The starting design was a 126-residue nanobody modelled against a DUF3791 domain-containing protein from Bacteroidales.

Target: MKITKRQLDFIINSDVEELVSMLQKKCQMPLAAAFDHVYNSKTYQSLLNVRTGLYLQSPEYIYPYLKEELKQLDAIGL

Starting nanobody: QVQLVESGGGLVQPGGSLRLSCAASGSGYIPYRMGWYRQAPGKQRELVAHISILGSINYADSVKGRFTISRDNAKNTVYLQMNSLKPEDTAVYYCNEKSVPSDDGSQYYGGNYDSWGQGTQVTVSS

Structure prediction before any mutation:
């Protein structure tokens, strides 16, 4: 694949925005909390790793990983 | 700027087939993900299928084994072959494209690079 770093950053930022929107819609998460969750997630680290190819996937494919991370944090943080 | 035109919708009996096409036009962009969403009356729009620029494909569970997405890069066209259609597949089908500006150094990223077609109706009824 022959995309520039600027283009890669654009794609990943678009993924983050879509995932934040899904967290707000599906989990009723406030905007700031949704951004914090995404940027601090293992899922985000996988987006940054181009070898995974995750950054090219649909938000519907990616979102379940974030939802699982949120469930695990809730189970621990009680 | 990307313009998307869907075609191929219509009325078909259960068990029938349809092939949707979506032609993309425009320059200055690299389409990195194309696909189809659908929306039935009273429901939220849902993913049907996506195909990435690297060829990875994702289907909704409800259509796996029945629908096939493909892409003709020379024509900037994505297709959805829909087989074994069910009444539950009745919806307006929308083509979607995610793109990134070409790296020519002149682009401002103030616009939305998430393009949608106007939709094509698919109706599956006896």
């Amino acid at each position: 694949m022959k995309i520039t770093k600027r283009q890669l950053d654009f794609i990943i930022n678009s993924d983050v925005e879509e995932l934040v929107s899904m967290l707000q819609k599906k989990c009723q998460m406030p905007l700031a909390a949704a951004f914090d969750h995404v940027y601090n997630s293992k899922t985000y680290q996988s987006l940054l790793n181009v070898r995974t190819g995750l950054y090219l996937q649909s938000p519907e494919y990616i979102y379940p990983y974030l939802k699982e991370e949120l469930k695990q944090l809730d189970a621990i943080g009680l | 700027q990307v313009q998307l035109v869907e075609s191929g919708g219509g009325l078909v009996q259960p068990g029938g087939s349809l092939r949707l096409s979506c032609a993309a036009s425009g320059s200055g962009y690299i389409p990195y993900r194309m696909g189809w969403y659908r929306q039935a009356p009273g429901k939220q729009r849902e993913l049907v299928a996506h195909i990435s620029i690297l060829g990875s494909i994702n289907y909704a569970d409800s259509v796996k084994g029945r629908f096939t997405i493909s892409r003709d890069n020379a024509k900037n066209t994505v297709y959805l072959q829909m087989n074994s259609l069910k009444p539950e597949d009745t919806a307006v089908y929308y083509c979607n494209e995610k793109s990134v500006p070409s790296d020519d150094g002149s682009q401002y990223y103030g616009g939305n690079y998430d393009s949608w077609g106007q939709g094509t109706q698919v109706t599956v009824s006896s």

Residues are numbered sequentially along each chain, not by an antibody scheme. The nanobody's CDR3 loop gathered around the target helix bearing Gln7, Phe10 and Ile11. CDR1 and CDR2 met the target's Leu56, Gln57 and Ser58, while framework residues covered its Glu60. Binder Arg33 and Lys98 both formed salt bridges with target Glu18. Every structure and binding effect described here was computed, not measured.

## Mutant 1: I30T/R33N

In CDR1, Ile30 grazed target Gln7, while Arg33 paired with target Glu18, hydrogen-bonded to the Gln57 backbone and lay against Gln57 and Ser58. Predicted affinity was far lower, so the starting design remained the parent sequence. No reliable pose emerged, and neither edit could be blamed alone.

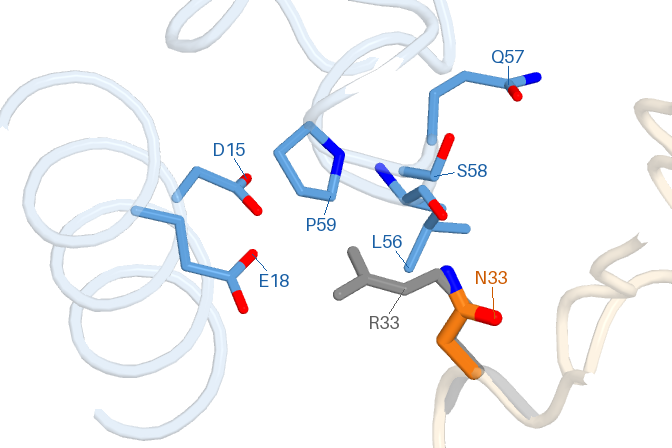
R33N laid onto the parent pose near target Glu18 and Gln57, with the old side chain gray, the new one orange and target residues blue. Only one of the repeated predictions is pictured each time, with dashes for its possible hydrogen bonds; the description keeps to bonds found in a majority of the models.

## Mutant 2: P101L

Pro101 in CDR3 rested on target Phe10, and its backbone hydrogen-bonded to target Gln7. Leucine was predicted to be very harmful. The binder could not be placed with confidence, perhaps because proline's rigid ring had shaped the loop for these contacts.

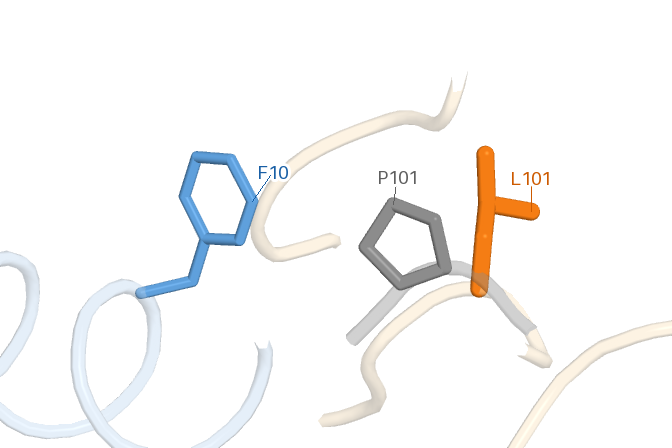
P101L beside target Phe10.

## Mutant 3: S99M

Ser99 in CDR3 only brushed target Phe10. Methionine left computed binding about level and was not kept. Although binder Asp114 no longer sat near the like-charged target Glu18, the longer side chain still only skimmed Phe10, apparently adding little.

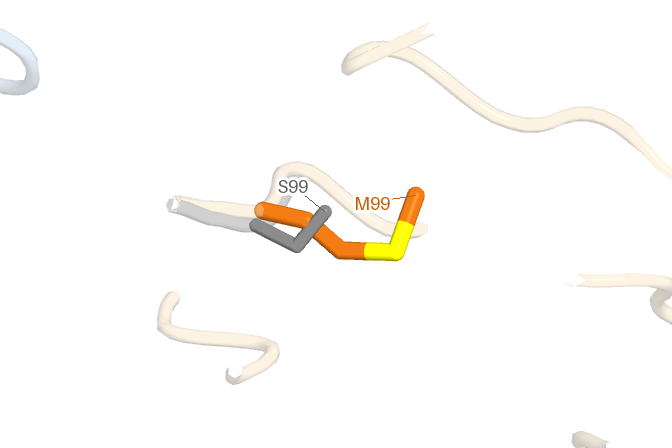
S99M, with no target residue close enough to draw.

## Mutant 4: Y113H

Tyr113 in CDR3 leaned on target Phe10. Histidine was predicted to be harmless, but the parent sequence kept tyrosine. The contact survived, suggesting that a smaller aromatic ring could do the same job.

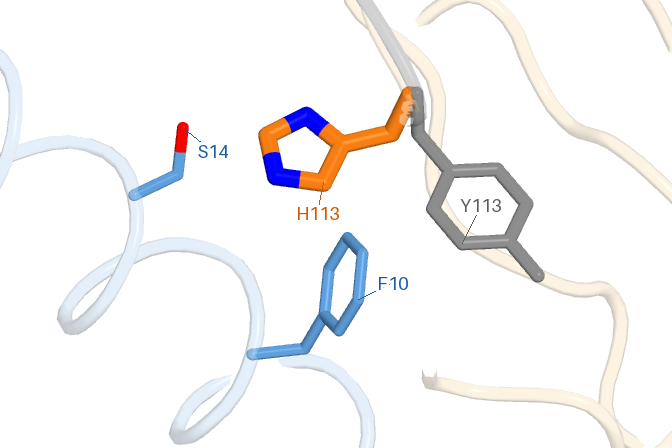
Y113H near target Phe10 and Ser14.

## Mutant 5: R33P

Proline replaced the CDR1 arginine that linked target Glu18 to Gln57 and Ser58. Computed binding went down sharply, leaving no dependable pose. Proline offers neither charge nor a hydrogen-bond donor, and it may also have strained the backbone.

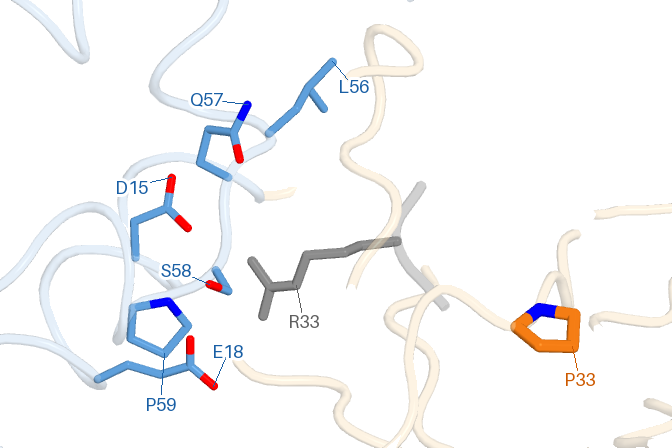
R33P laid onto the parent pose near target Glu18, Gln57 and Ser58.

## Mutant 6: R33D

This edit reversed the charge of binder Arg33, the partner of target Glu18. Predicted affinity was much lower, and the binder's placement was uncertain. A carboxylate here would probably be repelled by the glutamate.

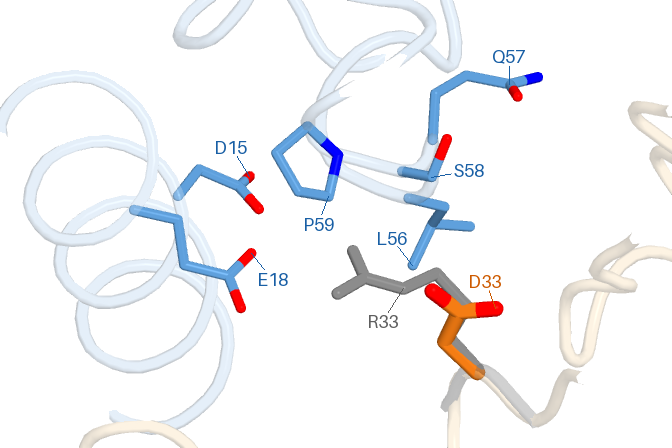
R33D laid onto the parent pose near target Asp15 and Glu18.

## Mutant 7: R33I

Isoleucine took the place of binder Arg33, with its bonds to target Glu18 and Gln57. The edit was predicted to be strongly harmful. No trustworthy pose was found, but a branched hydrocarbon plausibly made a poor match for these polar partners.

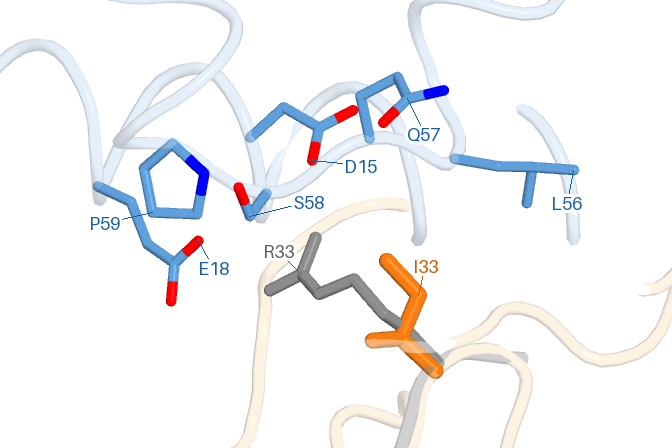
R33I laid onto the parent pose near target Glu18 and Gln57.

## Mutant 8: I53M

Ile53 in CDR2 made only glancing contact with target Leu56. With methionine, computed binding went up, and this mutant became the parent sequence. Met53 settled against target Ile3 and Leu56, its long, flexible chain probably reaching hydrophobic surface that isoleucine missed. The close approach of binder Asp114 to target Glu18 also disappeared.

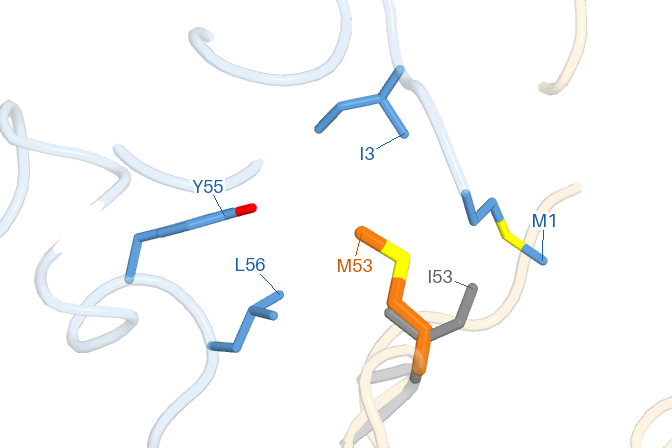
I53M among target Met1, Ile3, Tyr55 and Leu56.

## Mutant 9: D104G

Asp104 in CDR3 had no lasting contact with the target. Predicted affinity was far lower with glycine, and the pose became unreliable. The contacts did not explain this, though glycine may have loosened the loop.

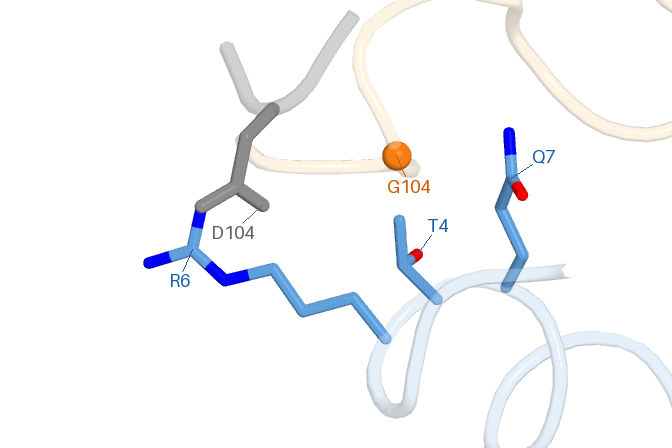
D104G near target Thr4, Arg6 and Gln7.

## Mutant 10: Y32F

This edit removed the hydroxyl from CDR1's Tyr32, which sat against target Ile11 and Leu56. It was predicted to be harmful. Phe32 additionally reached target Ile3 and Tyr55, but binder Met53 lost its hold on Ile3 and Leu56, and binder Arg33 lost its salt bridge. The ring may have gained ground at its neighbours' expense.

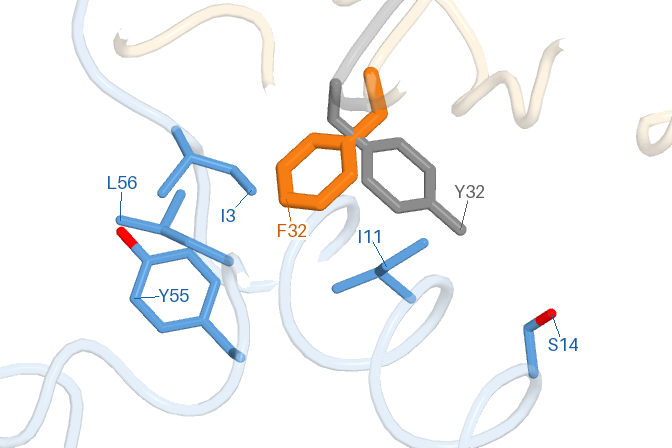
Y32F among target Ile3, Ile11, Tyr55 and Leu56.

## Mutant 11: Y113P

Proline replaced binder Tyr113, whose ring lay against target Phe10. Computed binding went down. Pro113 made no consistent target contact, and binder Asp114 again approached target Glu18. Lost packing and renewed repulsion were both plausible causes.

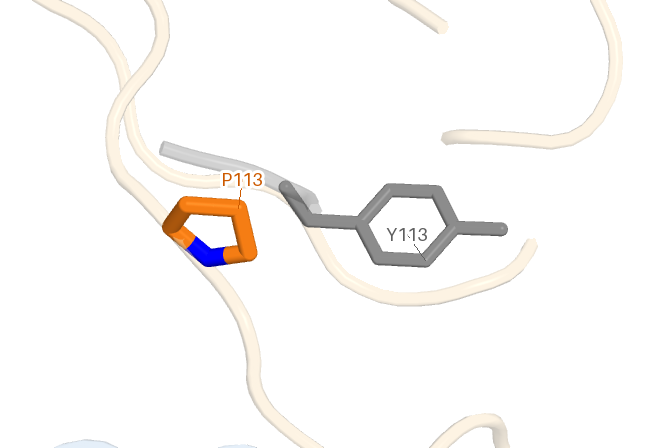
Y113P, with the old binder laid onto the new pose and no target residue close enough to draw.

## Mutant 12: S99A

Alanine removed the hydroxyl of binder Ser99, at the fringe of target Phe10. Predicted affinity was about the same, and serine stayed. Ala99 remained at that fringe, while binder His50 gained a hydrogen bond to target Gln57. The hydroxyl seemed dispensable.

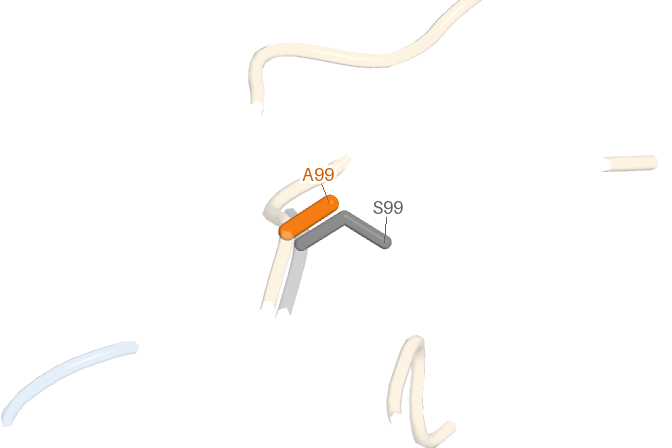
S99A, with no target residue near enough to show.

## Mutant 13: R33H

Binder Arg33 still engaged target Glu18, Ser58 and the Gln57 backbone. Histidine was predicted to be very harmful and gave no credible pose. Shorter and mostly uncharged, its ring probably occupied space without reproducing arginine's bonds.

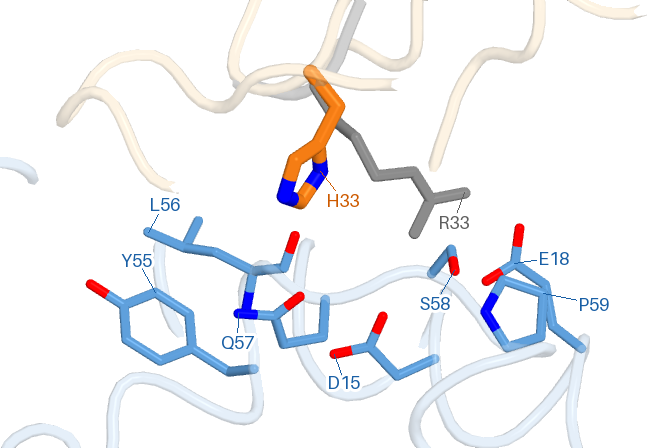
R33H laid onto the parent pose near target Glu18, Gln57 and Ser58.

## Mutant 14: M53K/V100D

Binder Met53 touched target Ile3 and Leu56, while Val100 in CDR3 touched target Gln7 and Phe10. Computed binding went down steeply, and no pose could be trusted. Burying charges against largely hydrophobic surfaces was probably costly, although the edits were not tested separately.

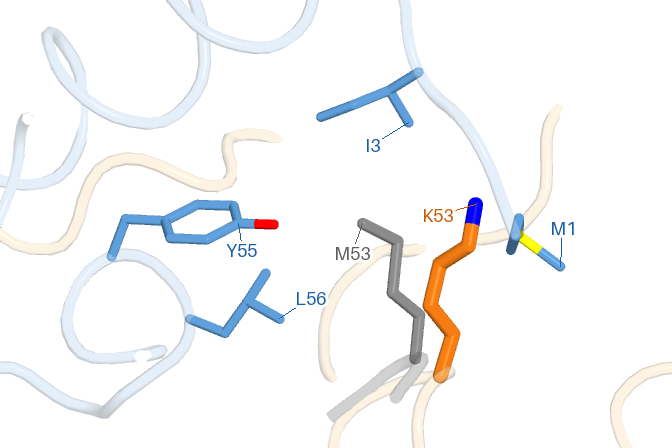
M53K laid onto the parent pose near target Ile3 and Leu56.

## Mutant 15: L54D

Leu54 in CDR2 rested against target Leu56. Aspartate was predicted to be helpful and joined Met53 in the parent sequence. Asp54 kept that contact, and the gains lay elsewhere: binder Ser52 hydrogen-bonded to the Leu56 backbone, binder Asp103 formed a salt bridge with target Arg6, and Met53 traded target Ile3 for Met1. The edit may have let the loops seat more favorably.

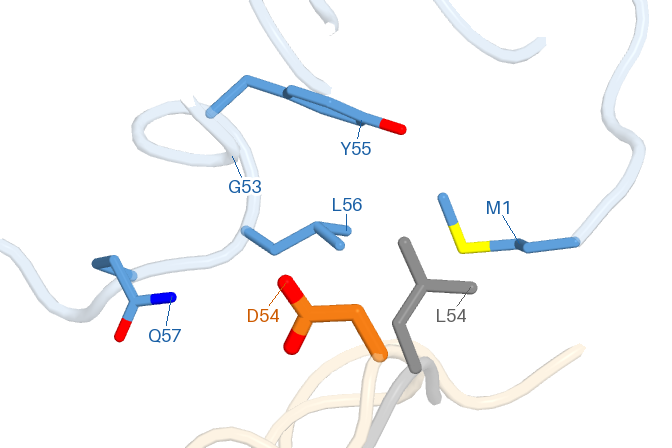
L54D near target Met1, Leu56 and Gln57.

## Mutant 16: D54G

Glycine removed the side chain of binder Asp54, which lay against target Leu56. Predicted affinity was much lower. The Gly54 backbone hydrogen-bonded to target Leu56 and Gln57, but binder Tyr32 left Leu56, and binder Arg33 lost its Gln57 hydrogen bond and its contact with target Ser58. Added flexibility may have allowed a rearrangement that cost more than it gained.

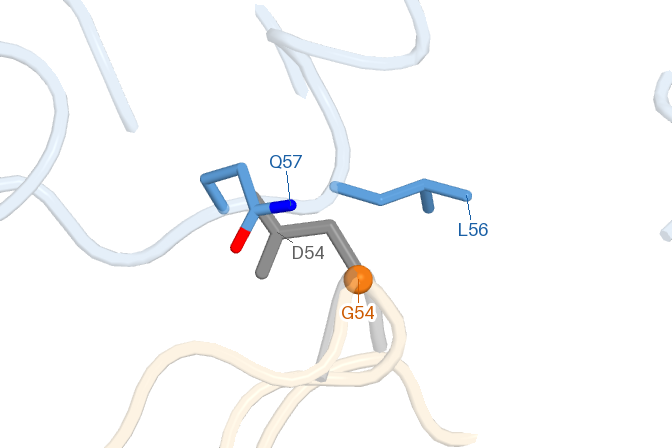
D54G near target Leu56 and Gln57, with the old binder laid onto the new pose.

## Mutant 17: S99P/Y113D

Both CDR3 residues met target Phe10, Ser99 lightly and Tyr113 more fully. The pair of edits was predicted to be severely harmful, with no convincing pose. Proline may have distorted the loop, aspartate may have suited Phe10 poorly, or both.

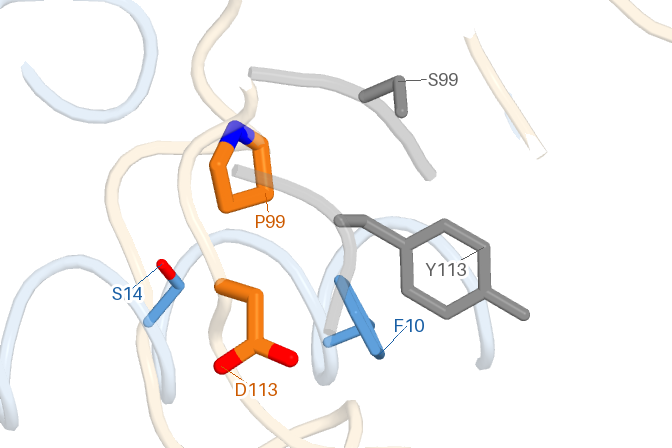
S99P/Y113D laid onto the parent pose near target Phe10 and Ser14.

## Mutant 18: R33S/Y109W

Binder Arg33 held target Glu18, Gln57 and Ser58, while Tyr109 in CDR3 lay across target Arg6, Gln7 and Phe10. Predicted affinity was higher, and both edits were carried forward.

Ser33 merely grazed target Leu56, and Trp109 kept tyrosine's partners. Binder Tyr37 and Lys98 gained packing against target Glu60 and Pro59, respectively, although hydrogen bonds to target Leu56 and Ser14 were lost and binder Asp114 neared Glu18 again. Tryptophan's broader ring may have covered the helix better, and serine, smaller than the other replacements for Arg33, may have left room for the binder to settle. Neither edit was tested alone.

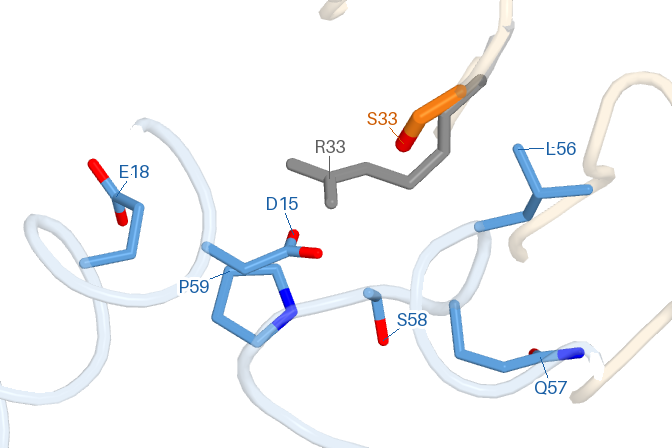
R33S near target Glu18, Leu56 and Pro59.

## The resulting design

Mutant 18 was the best overall, carrying R33S/I53M/L54D/Y109W. Its predicted affinity was far higher than the starting design's, and its interface was modelled with confidence.

Final nanobody: QVQLVESGGGLVQPGGSLRLSCAASGSGYIPYSMGWYRQAPGKQRELVAHISMDGSINYADSVKGRFTISRDNAKNTVYLQMNSLKPEDTAVYYCNEKSVPSDDGSQYWGGNYDSWGQGTQVTVSS

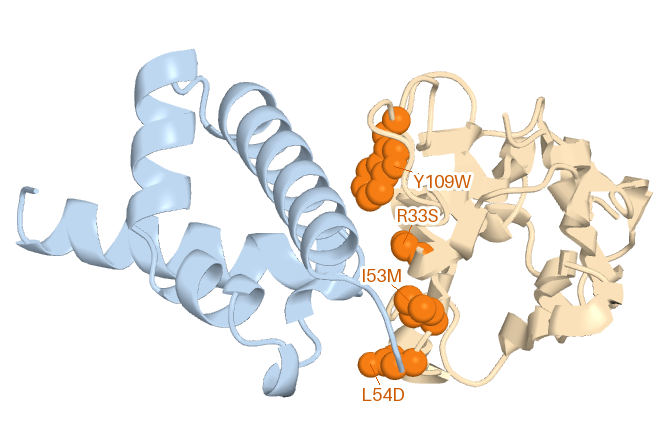
The final complex, with the target pale blue, the binder pale orange and side chains that differ from the start as orange spheres.

## What the predictions favor

Around target Gln7, Phe10 and Ile11, the predictions favor hydrophobic and aromatic cover from CDR3: Val100, Pro101, a large ring at 109, and tyrosine or histidine at 113. Around target Met1 and Leu56, they favor binder Tyr32, a flexible hydrophobic methionine at 53, and aspartate over leucine or glycine at 54. Binder Tyr37, Ser56 and Asn58 supplied hydrogen bonds to target Glu60 or Gln57 but were never varied.

At binder position 33, arginine outperformed every single replacement, yet its salt bridge was dispensable when serine arrived with Trp109. The predictions discourage proline, aspartate, isoleucine or histidine there, as well as phenylalanine at 32, leucine at 101, glycine at 54 or 104, loss of the aromatic ring at 113, and charges introduced together at 53 and 100.